# Fitting an antibody to the charged loops of a DUF2188 protein

This site on a DUF2188 domain-containing protein mixes conflicting chemistries. A cluster of acidic side chains lies near a long loop carrying valines, an arginine and aromatic rings. An antibody Fv has to cover the greasy surfaces without burying a charge that has no partner.

Target sequence: MAKYDVYKDGEGDWTIVPEGQKIVAPVDVIAMNGAAAETLADVQRIATTKRAGFEANRTHVKSQAVVNRFGPYELAGTIEV

Starting Fv: VH: DVQLQESGPGLVKPSQSLSLTCTVTGYSLDFGAKQNWIRQFPGNKLEWMGYIKSGDKTVYNPSLKSRISITRDTSKNQFFLQLNSVTTEDTATYYCAITIGNLEYWGQGTLVTVSA VL: DIVLTQSPTIMSVSPGEKVTLTCSASSSVSTNYLYWYQQKPGSSPKVWIYSASNLASGVPARFSGSGSGTSYSLTISSMEAEDAASYFCLQSNNYPFTFGGGTKLELK

Backbone model:
Amino acid sequence: MAKYDVYKDGEGDWTIVPEGQKIVAPVDVIAMNGAAAETLADVQRIATTKRAGFEANRTHVKSQAVVNRFGPYELAGTIEV
Amino acid sequence: DVQLQESGPGLVKPSQSLSLTCTVTGYSLDFGAKQNWIRQFPGNKLEWMGYIKSGDKTVYNPSLKSRISITRDTSKNQFFLQLNSVTTEDTATYYCAITIGNLEYWGQGTLVTVSA
Amino acid sequence: DIVLTQSPTIMSVSPGEKVTLTCSASSSVSTNYLYWYQQKPGSSPKVWIYSASNLASGVPARFSGSGSGTSYSLTISSMEAEDAASYFCLQSNNYPFTFGGGTKLELK
Repeated sequence: MAKYDVYKDGEGDWTIVPEGQKIVAPVDVIAMNGAAAETLADVQRIATTKRAGFEANRTHVKSQAVVNRFGPYELAGTIEV
Repeated sequence: DVQLQESGPGLVKPSQSLSLTCTVTGYSLDFGAKQNWIRQFPGNKLEWMGYIKSGDKTVYNPSLKSRISITRDTSKNQFFLQLNSVTTEDTATYYCAITIGNLEYWGQGTLVTVSA
Repeated sequence: DIVLTQSPTIMSVSPGEKVTLTCSASSSVSTNYLYWYQQKPGSSPKVWIYSASNLASGVPARFSGSGSGTSYSLTISSMEAEDAASYFCLQSNNYPFTFGGGTKLELK
């Protein structure tokens, strides 16, 4: 099972990074729709029940830049998938 | 890899509507992203037009007021810009962009000329 | 609206010269929400510096960003030919998000 830190942005959507990575300098990012997942428990449930979609949306940071445009990004907790 | 491509008519007549499509590959819009439109005028000035986010909620630049509509079709992995009642001042290169969490990706842009 | 003013509009510099581009805001912008974009002809803008001072991935170390409040700068310690581009600041502190008018940096 893999662990992830889950951040809620200033617009109510989720930014999810593998545990051990920093939100300001991540290697991978997964975004999740805040309307579909209102709580951390919802994030956990969706990541588990729709694992293929969750994994397919893992976005590797390459030449694209981290932005704080929709901040603040506040740690809500962790999930295991 | 995440890629965005704008498409639509390159020429629009004054008083008509401008309609553009952004097609996204390498990322599913169902999951979550903020889908933005930005335009760049002749002379290089950039203007953020607005975005659509979770729950199909939108935030628009007040300069565009009721002329702008941003929508999406997640089954086609596309999002759209409609700008009504255009004038020659709406001639610009239109970019789509998405924000995936705290990451940003842009399309290559498409020129739309408003001319009689 | 927060108005971002960039000066100069065009700057021509020789290789090896130090370059300083400025961005002035009509009201205070948090450093977290001030960005610099680089754009080359025929390409879309790319985030070059985020949160006022952090270099985007792949940006050469000769670039730096600084400032706070209403005054921000992008500096190139030694101009290289590949640095010739247009540079825009952007703020996301307040809606609407606004860009500066840009500075076109040319190699002389």

All structures and binding effects here are computed, not measured, and may be mistaken. H: and L: mark the antibody's heavy and light chains, and unprefixed residues belong to the target. Numbering runs sequentially along each chain. Each trial mutates the parent, meaning the best design so far.

## The heavy-chain loops and their neighbors

Trial 1 makes H:S54R in CDR-H2, where serine hydrogen-bonds to D13 and rests against N33. Against the parent, this is predicted to give a far poorer binder. No reliable bound structure emerges. Arginine complements aspartate in charge, but may be too long for a spot that serine already reaches.

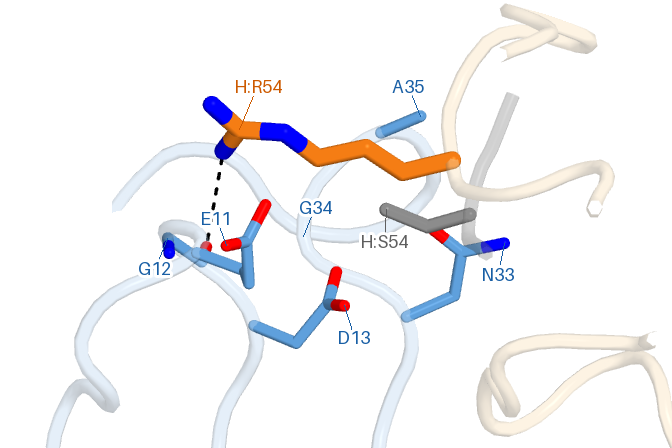
H:S54R near E11, D13 and N33, with the old side chain gray, the new one orange and target residues blue. Only one of the repeated predictions is pictured each time, with dashes for its possible hydrogen bonds; a bond that most other predictions lack is treated as absent in the text.

Trial 2 combines H:Y27W, H:G32H and L:A56W. The tyrosine lies against N57, the glycine grazes A31, M32 and N33, and the alanine touches A65. In silico, affinity declines steeply. The model cannot place the variant with confidence. Every mutation adds bulk, so crowding is plausible, though its source is unclear.

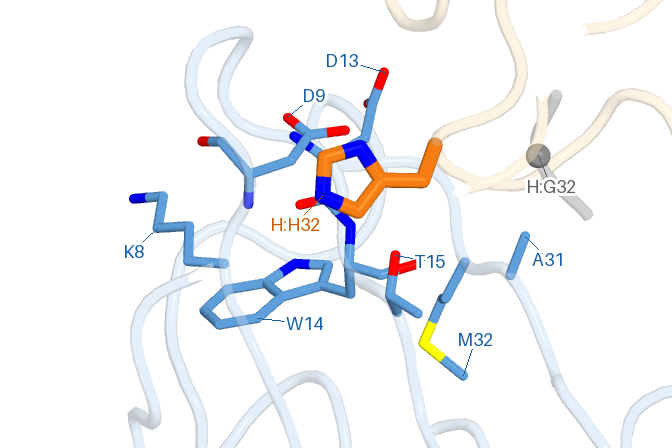
H:G32H near D13, A31 and M32, with the variant laid onto the parent's pose.

Trial 3 brings H:S28T, H:G32P and L:Y50V. The serine's backbone bonds to N57, the glycine skims A31 through N33, and the tyrosine bonds to the V24 backbone while covering V66. The predicted result is a large regression, with no dependable pose. Valine lacks tyrosine's reach and hydroxyl, and proline may distort CDR-H1.

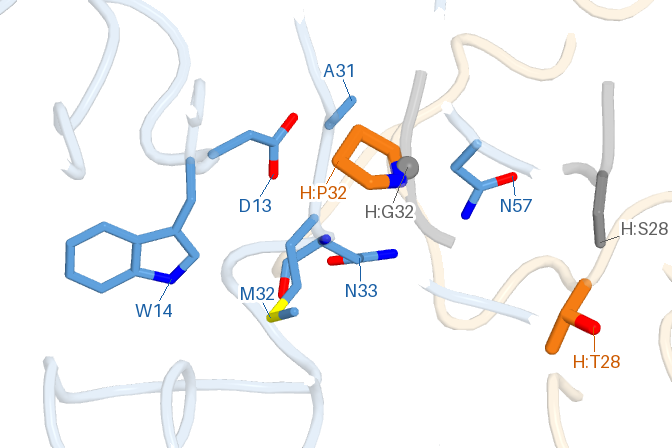
H:G32P and H:S28T beside A31, M32, N33 and N57.

Trial 4 introduces H:Y27N, H:K53H and H:Y105N. H:Y27 contacts N57, H:Y105 contacts T59 and Q64, and the lysine grips E11 by a salt bridge and a bond to its backbone. Modelled affinity falls sharply, and the binding geometry is unresolved. Mostly neutral histidine is probably a weak partner for E11, but two aromatic rings vanish as well.

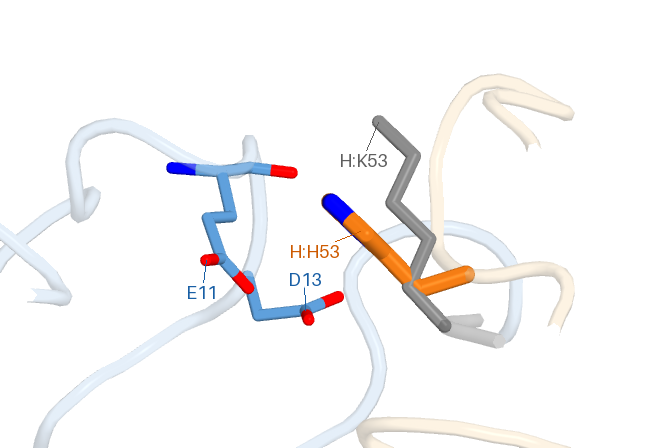
H:K53H beside E11 and D13.

Trial 5 makes H:N102D in CDR-H3. This asparagine bonds to the I23 backbone, pairs main chain to main chain with V67, and touches V66 and Y73. With aspartate here, the complex is expected to be much less stable. No convincing pose is found. Since the shape hardly changes, the likely cause is trading a hydrogen-bond donor for a negative charge among backbone carbonyls and nonpolar groups.

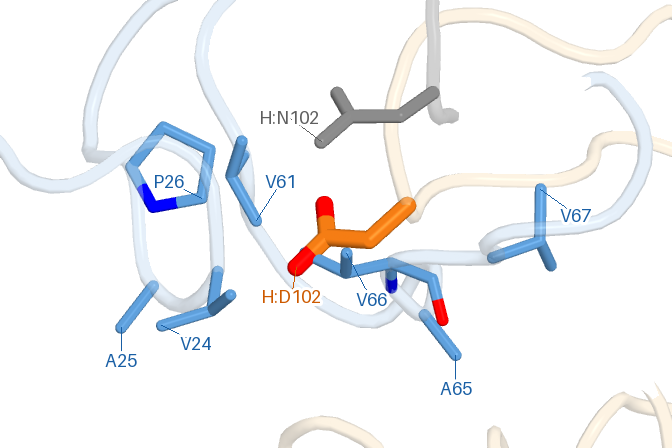
H:N102D near V24, V66 and V67, with the variant laid onto the parent's pose.

## Around M32, R69 and F70

Trial 6 combines H:G32F, H:N36F and L:L90D. The old residues only brush the target: the glycine at A31 through N33, the asparagine at F70 and the leucine at R69. Against the parent, the trio is predicted to make a better binder, and it becomes the new parent.

H:F32 now spreads over D13, A31, M32 and N33, H:F36 meets R69 and F70, and L:D90 forms a salt bridge with R69. H:W48 and L:S92 also gain contacts with that arginine, while H:G101 loses its bond to Y73. Filling loose spaces and pairing a charge probably outweigh such losses, although no single mutation can take the credit.

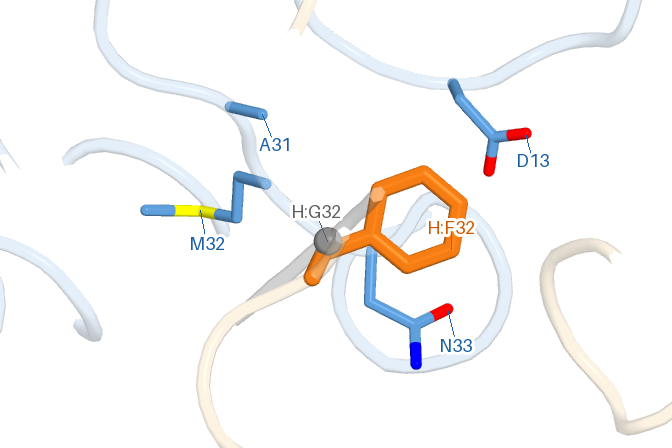
H:G32F against D13, A31, M32 and N33.

Trial 7 makes H:Y27F, H:Y51L and H:N102E. H:Y27 touches N57, while H:Y51 bonds to E11 and leans on F70. The asparagine bonds to I23, V67 and N68. In silico, affinity drops far below the parent's, and no trustworthy complex forms. This fits the idea that H:102 dislikes an acid, though leucine also removes the hydroxyl serving E11.

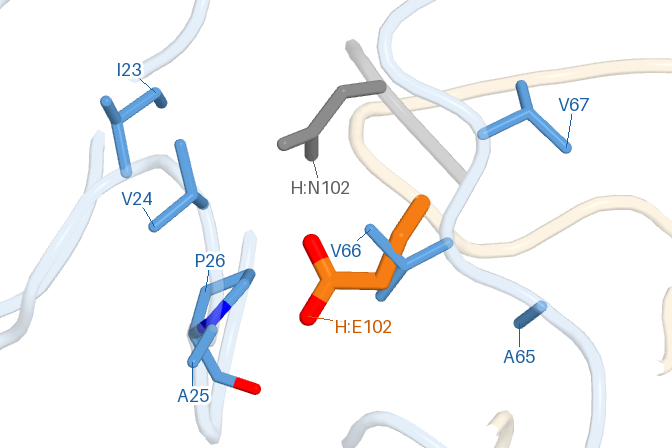
H:N102E near I23, V66 and V67, with the variant laid onto the parent's pose.

Trial 8 tries H:S28Y, L:A56G and L:S92R. H:S28 has its backbone bond to N57, L:A56 now touches Q64, and L:S92 sits against R69 and bonds to its backbone. The prediction is a major step down. None of the replacements holds a lasting contact, and CDR-H3 loses contacts along A65 to V67. An arginine placed beside R69 may repel it.

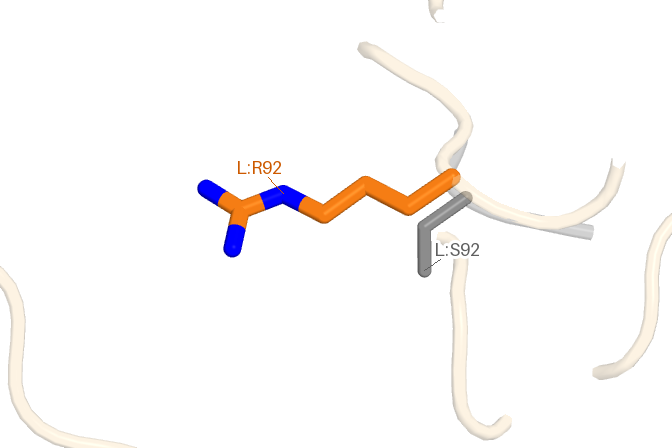
L:S92R, with the parent laid onto the new pose and no target residue close enough to draw.

## CDR-H3 and the light chain

Trial 9 joins H:S28T, H:I100R and L:F97L. The serine bonds to N57 through its backbone, the isoleucine sits loosely by V29, A31 and T59, and the phenylalanine presses on R69 and F70. Computed affinity falls steeply, leaving no credible pose. Arginine may suit those uncharged surroundings badly, and leucine offers less surface than the ring it replaces.

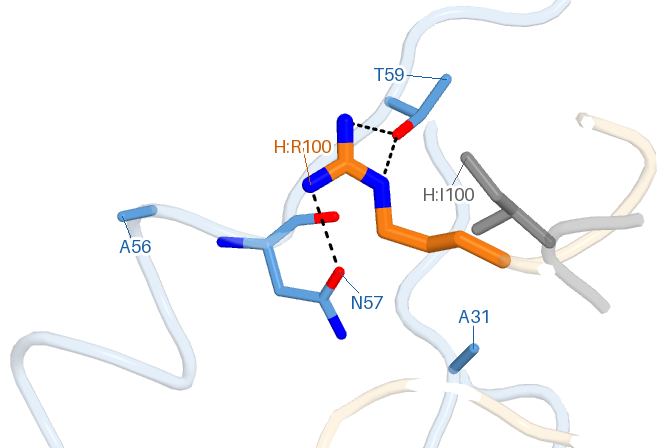
H:I100R near A31, N57 and T59.

Trial 10 makes H:F32Y, H:T99V and H:G101N. The phenylalanine covers D13 and A31 through N33, the threonine touches F70, and the glycine lies lightly against T15, V29, A31 and Y73. With these mutations, the complex should be far less stable in the model.

The antibody shifts. H:Y32 engages only M32, H:V99 keeps F70, and H:N101 bonds to N68 and Y73, but H:N102 lets go of I23. The new hydrogen bonds seem to come at the expense of the overall fit.

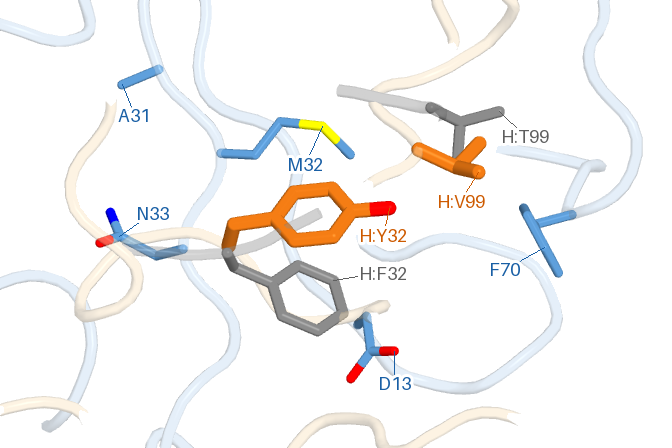
H:F32Y and H:T99V with D13, M32, N33 and F70.

Trial 11 combines H:E104Q, L:S51R and L:S57R. The glutamate forms a salt bridge with R69, touches V67 and pairs backbones with A65. The serines bond to N68 and Q64, respectively. Against the parent, the variant is predicted to bind much more weakly. The pose moves, leaving H:Q104 barely at R69, L:R51 grazing A65 to V67 and L:R57 without a stable partner. All three make the binder more positive, probably a poor match for the region around R69.

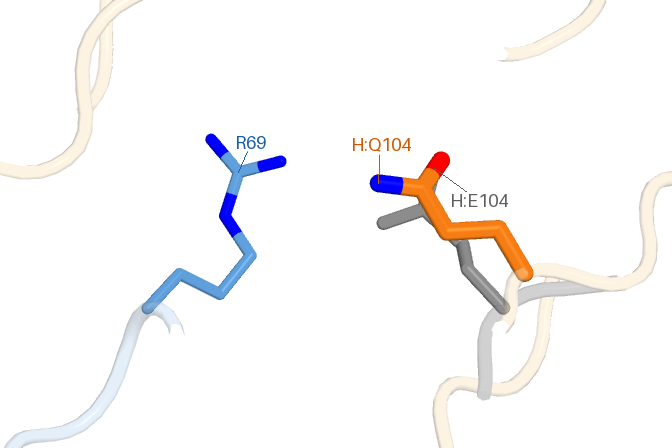
H:E104Q beside R69, with the parent laid onto the new pose.

## CDR-H1, from N57 to the acidic cluster

Trial 12 makes H:S28L alone, at the serine whose backbone bonds to N57. In silico, affinity improves, and this variant becomes the parent. The leucine has no persistent target contact, so the contacts do not explain the gain. An effect on loop shape is possible.

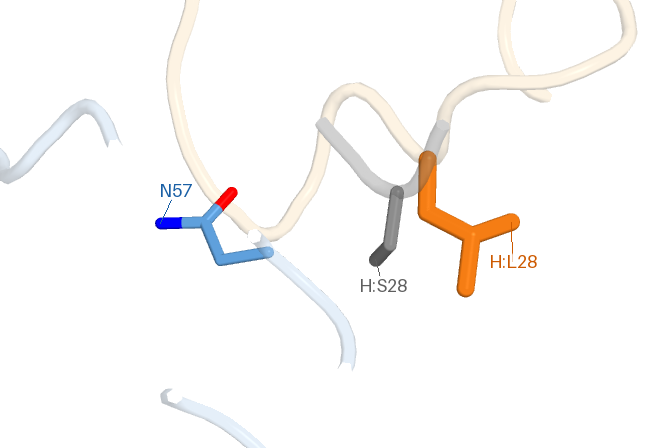
H:S28L near N57.

Trial 13 makes H:K34W. The lysine forms salt bridges with D9, E11 and D13 and lies against F70. The predicted outcome is a severe regression, without a settled pose. Tryptophan probably leaves the acids uncompensated while crowding them with a rigid ring.

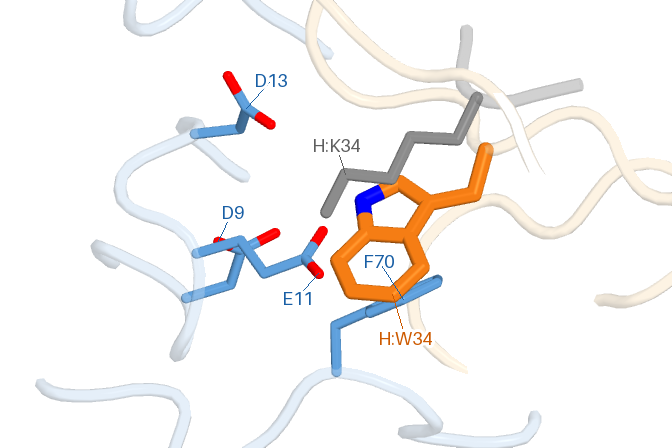
H:K34W among D9, E11, D13 and F70, with the variant laid onto the parent's pose.

Trial 14 makes H:K34M, replacing the same bridging lysine with a neutral chain of similar shape. Modelled affinity falls heavily. Methionine still touches E11 and F70, but the salt bridges disappear and H:Y51 loses E11. Together, the two substitutions suggest that this position needs the charge itself.

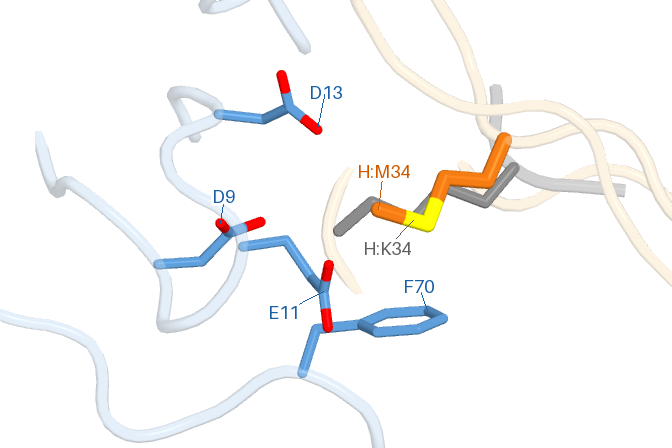
H:K34M with D9, E11, D13 and F70.

## The nonpolar surfaces at V66 and F70

Trial 15 brings H:F36L, H:L103Y and L:F97L. Both phenylalanines contact F70, with L:F97 also on R69, and the leucine nestles among V29, T59, V61, A65 and V66. The resulting complex is expected to be less stable. H:L36 scarcely reaches F70 and L:L97 keeps only R69. H:Y103 trades V29 and T59 for P26 and Q64. Uncovering F70 may be the cost, though the tyrosine could contribute too.

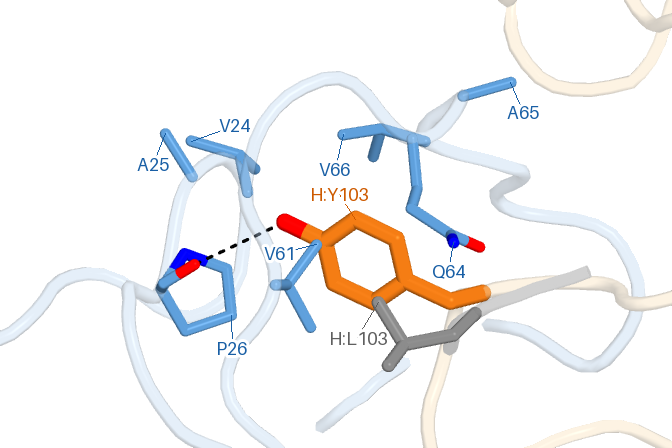
H:L103Y among P26, V61, Q64, A65 and V66.

Trial 16 makes H:F36Y, H:T99N and L:Y33G. The heavy-chain residues both rest on F70, and the light-chain tyrosine on G71. Against the parent, the prediction is a far poorer binder. H:Y36 and H:N99 still meet F70, but glycine leaves G71 behind and L:S92 loses its bond to R69. Extra polarity beside F70 and the missing ring are both plausible causes.

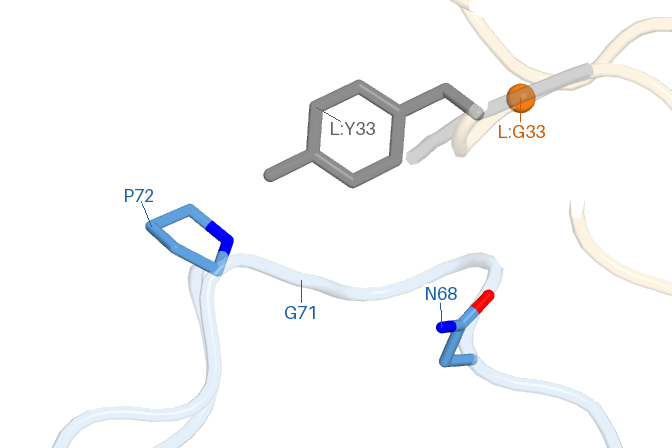
L:Y33G near N68, G71 and P72.

## What this target wants

The best design comes from trial 12 and carries H:S28L, H:G32F, H:N36F and L:L90D. It is predicted to bind far better than the starting Fv, with moderate confidence in the modelled interface.

Its sequence: VH: DVQLQESGPGLVKPSQSLSLTCTVTGYLLDFFAKQFWIRQFPGNKLEWMGYIKSGDKTVYNPSLKSRISITRDTSKNQFFLQLNSVTTEDTATYYCAITIGNLEYWGQGTLVTVSA VL: DIVLTQSPTIMSVSPGEKVTLTCSASSSVSTNYLYWYQQKPGSSPKVWIYSASNLASGVPARFSGSGSGTSYSLTISSMEAEDAASYFCDQSNNYPFTFGGGTKLELK

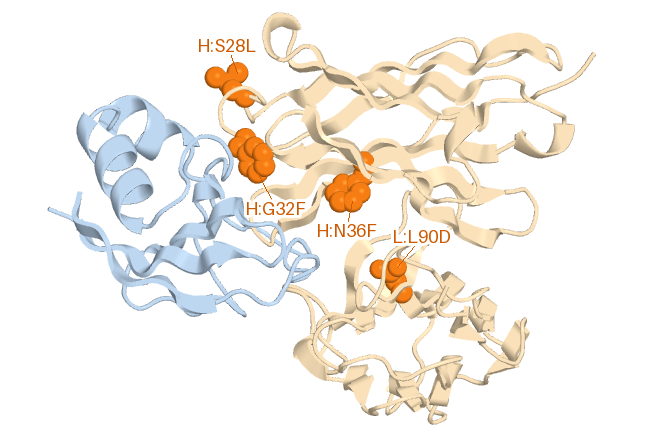
The whole final complex, with the target pale blue, the binder pale orange and side chains that differ from the start as orange spheres.

The predictions favor matching each charged region with its opposite. Lysine at H:34 serves D9, E11 and D13, supported by H:Y51, H:K53 and a small serine at H:54. R69 takes acidic partners at H:104 and L:90.

Around those charges, they favor phenylalanine at H:32 over M32 and at H:36 and L:97 against F70, with leucine at H:103 among the target's valines, though these were only varied in combinations. H:102 does best as a neutral, hydrogen-bond-donating asparagine. Leucine at H:28 helps for reasons that remain unclear.

The clearest things to avoid are neutralizing H:34, putting an acid at H:102 and placing arginine at H:54. Combined mutations also argue, less directly, against adding positive charge near R69 or stripping the rings that cover F70 and G71.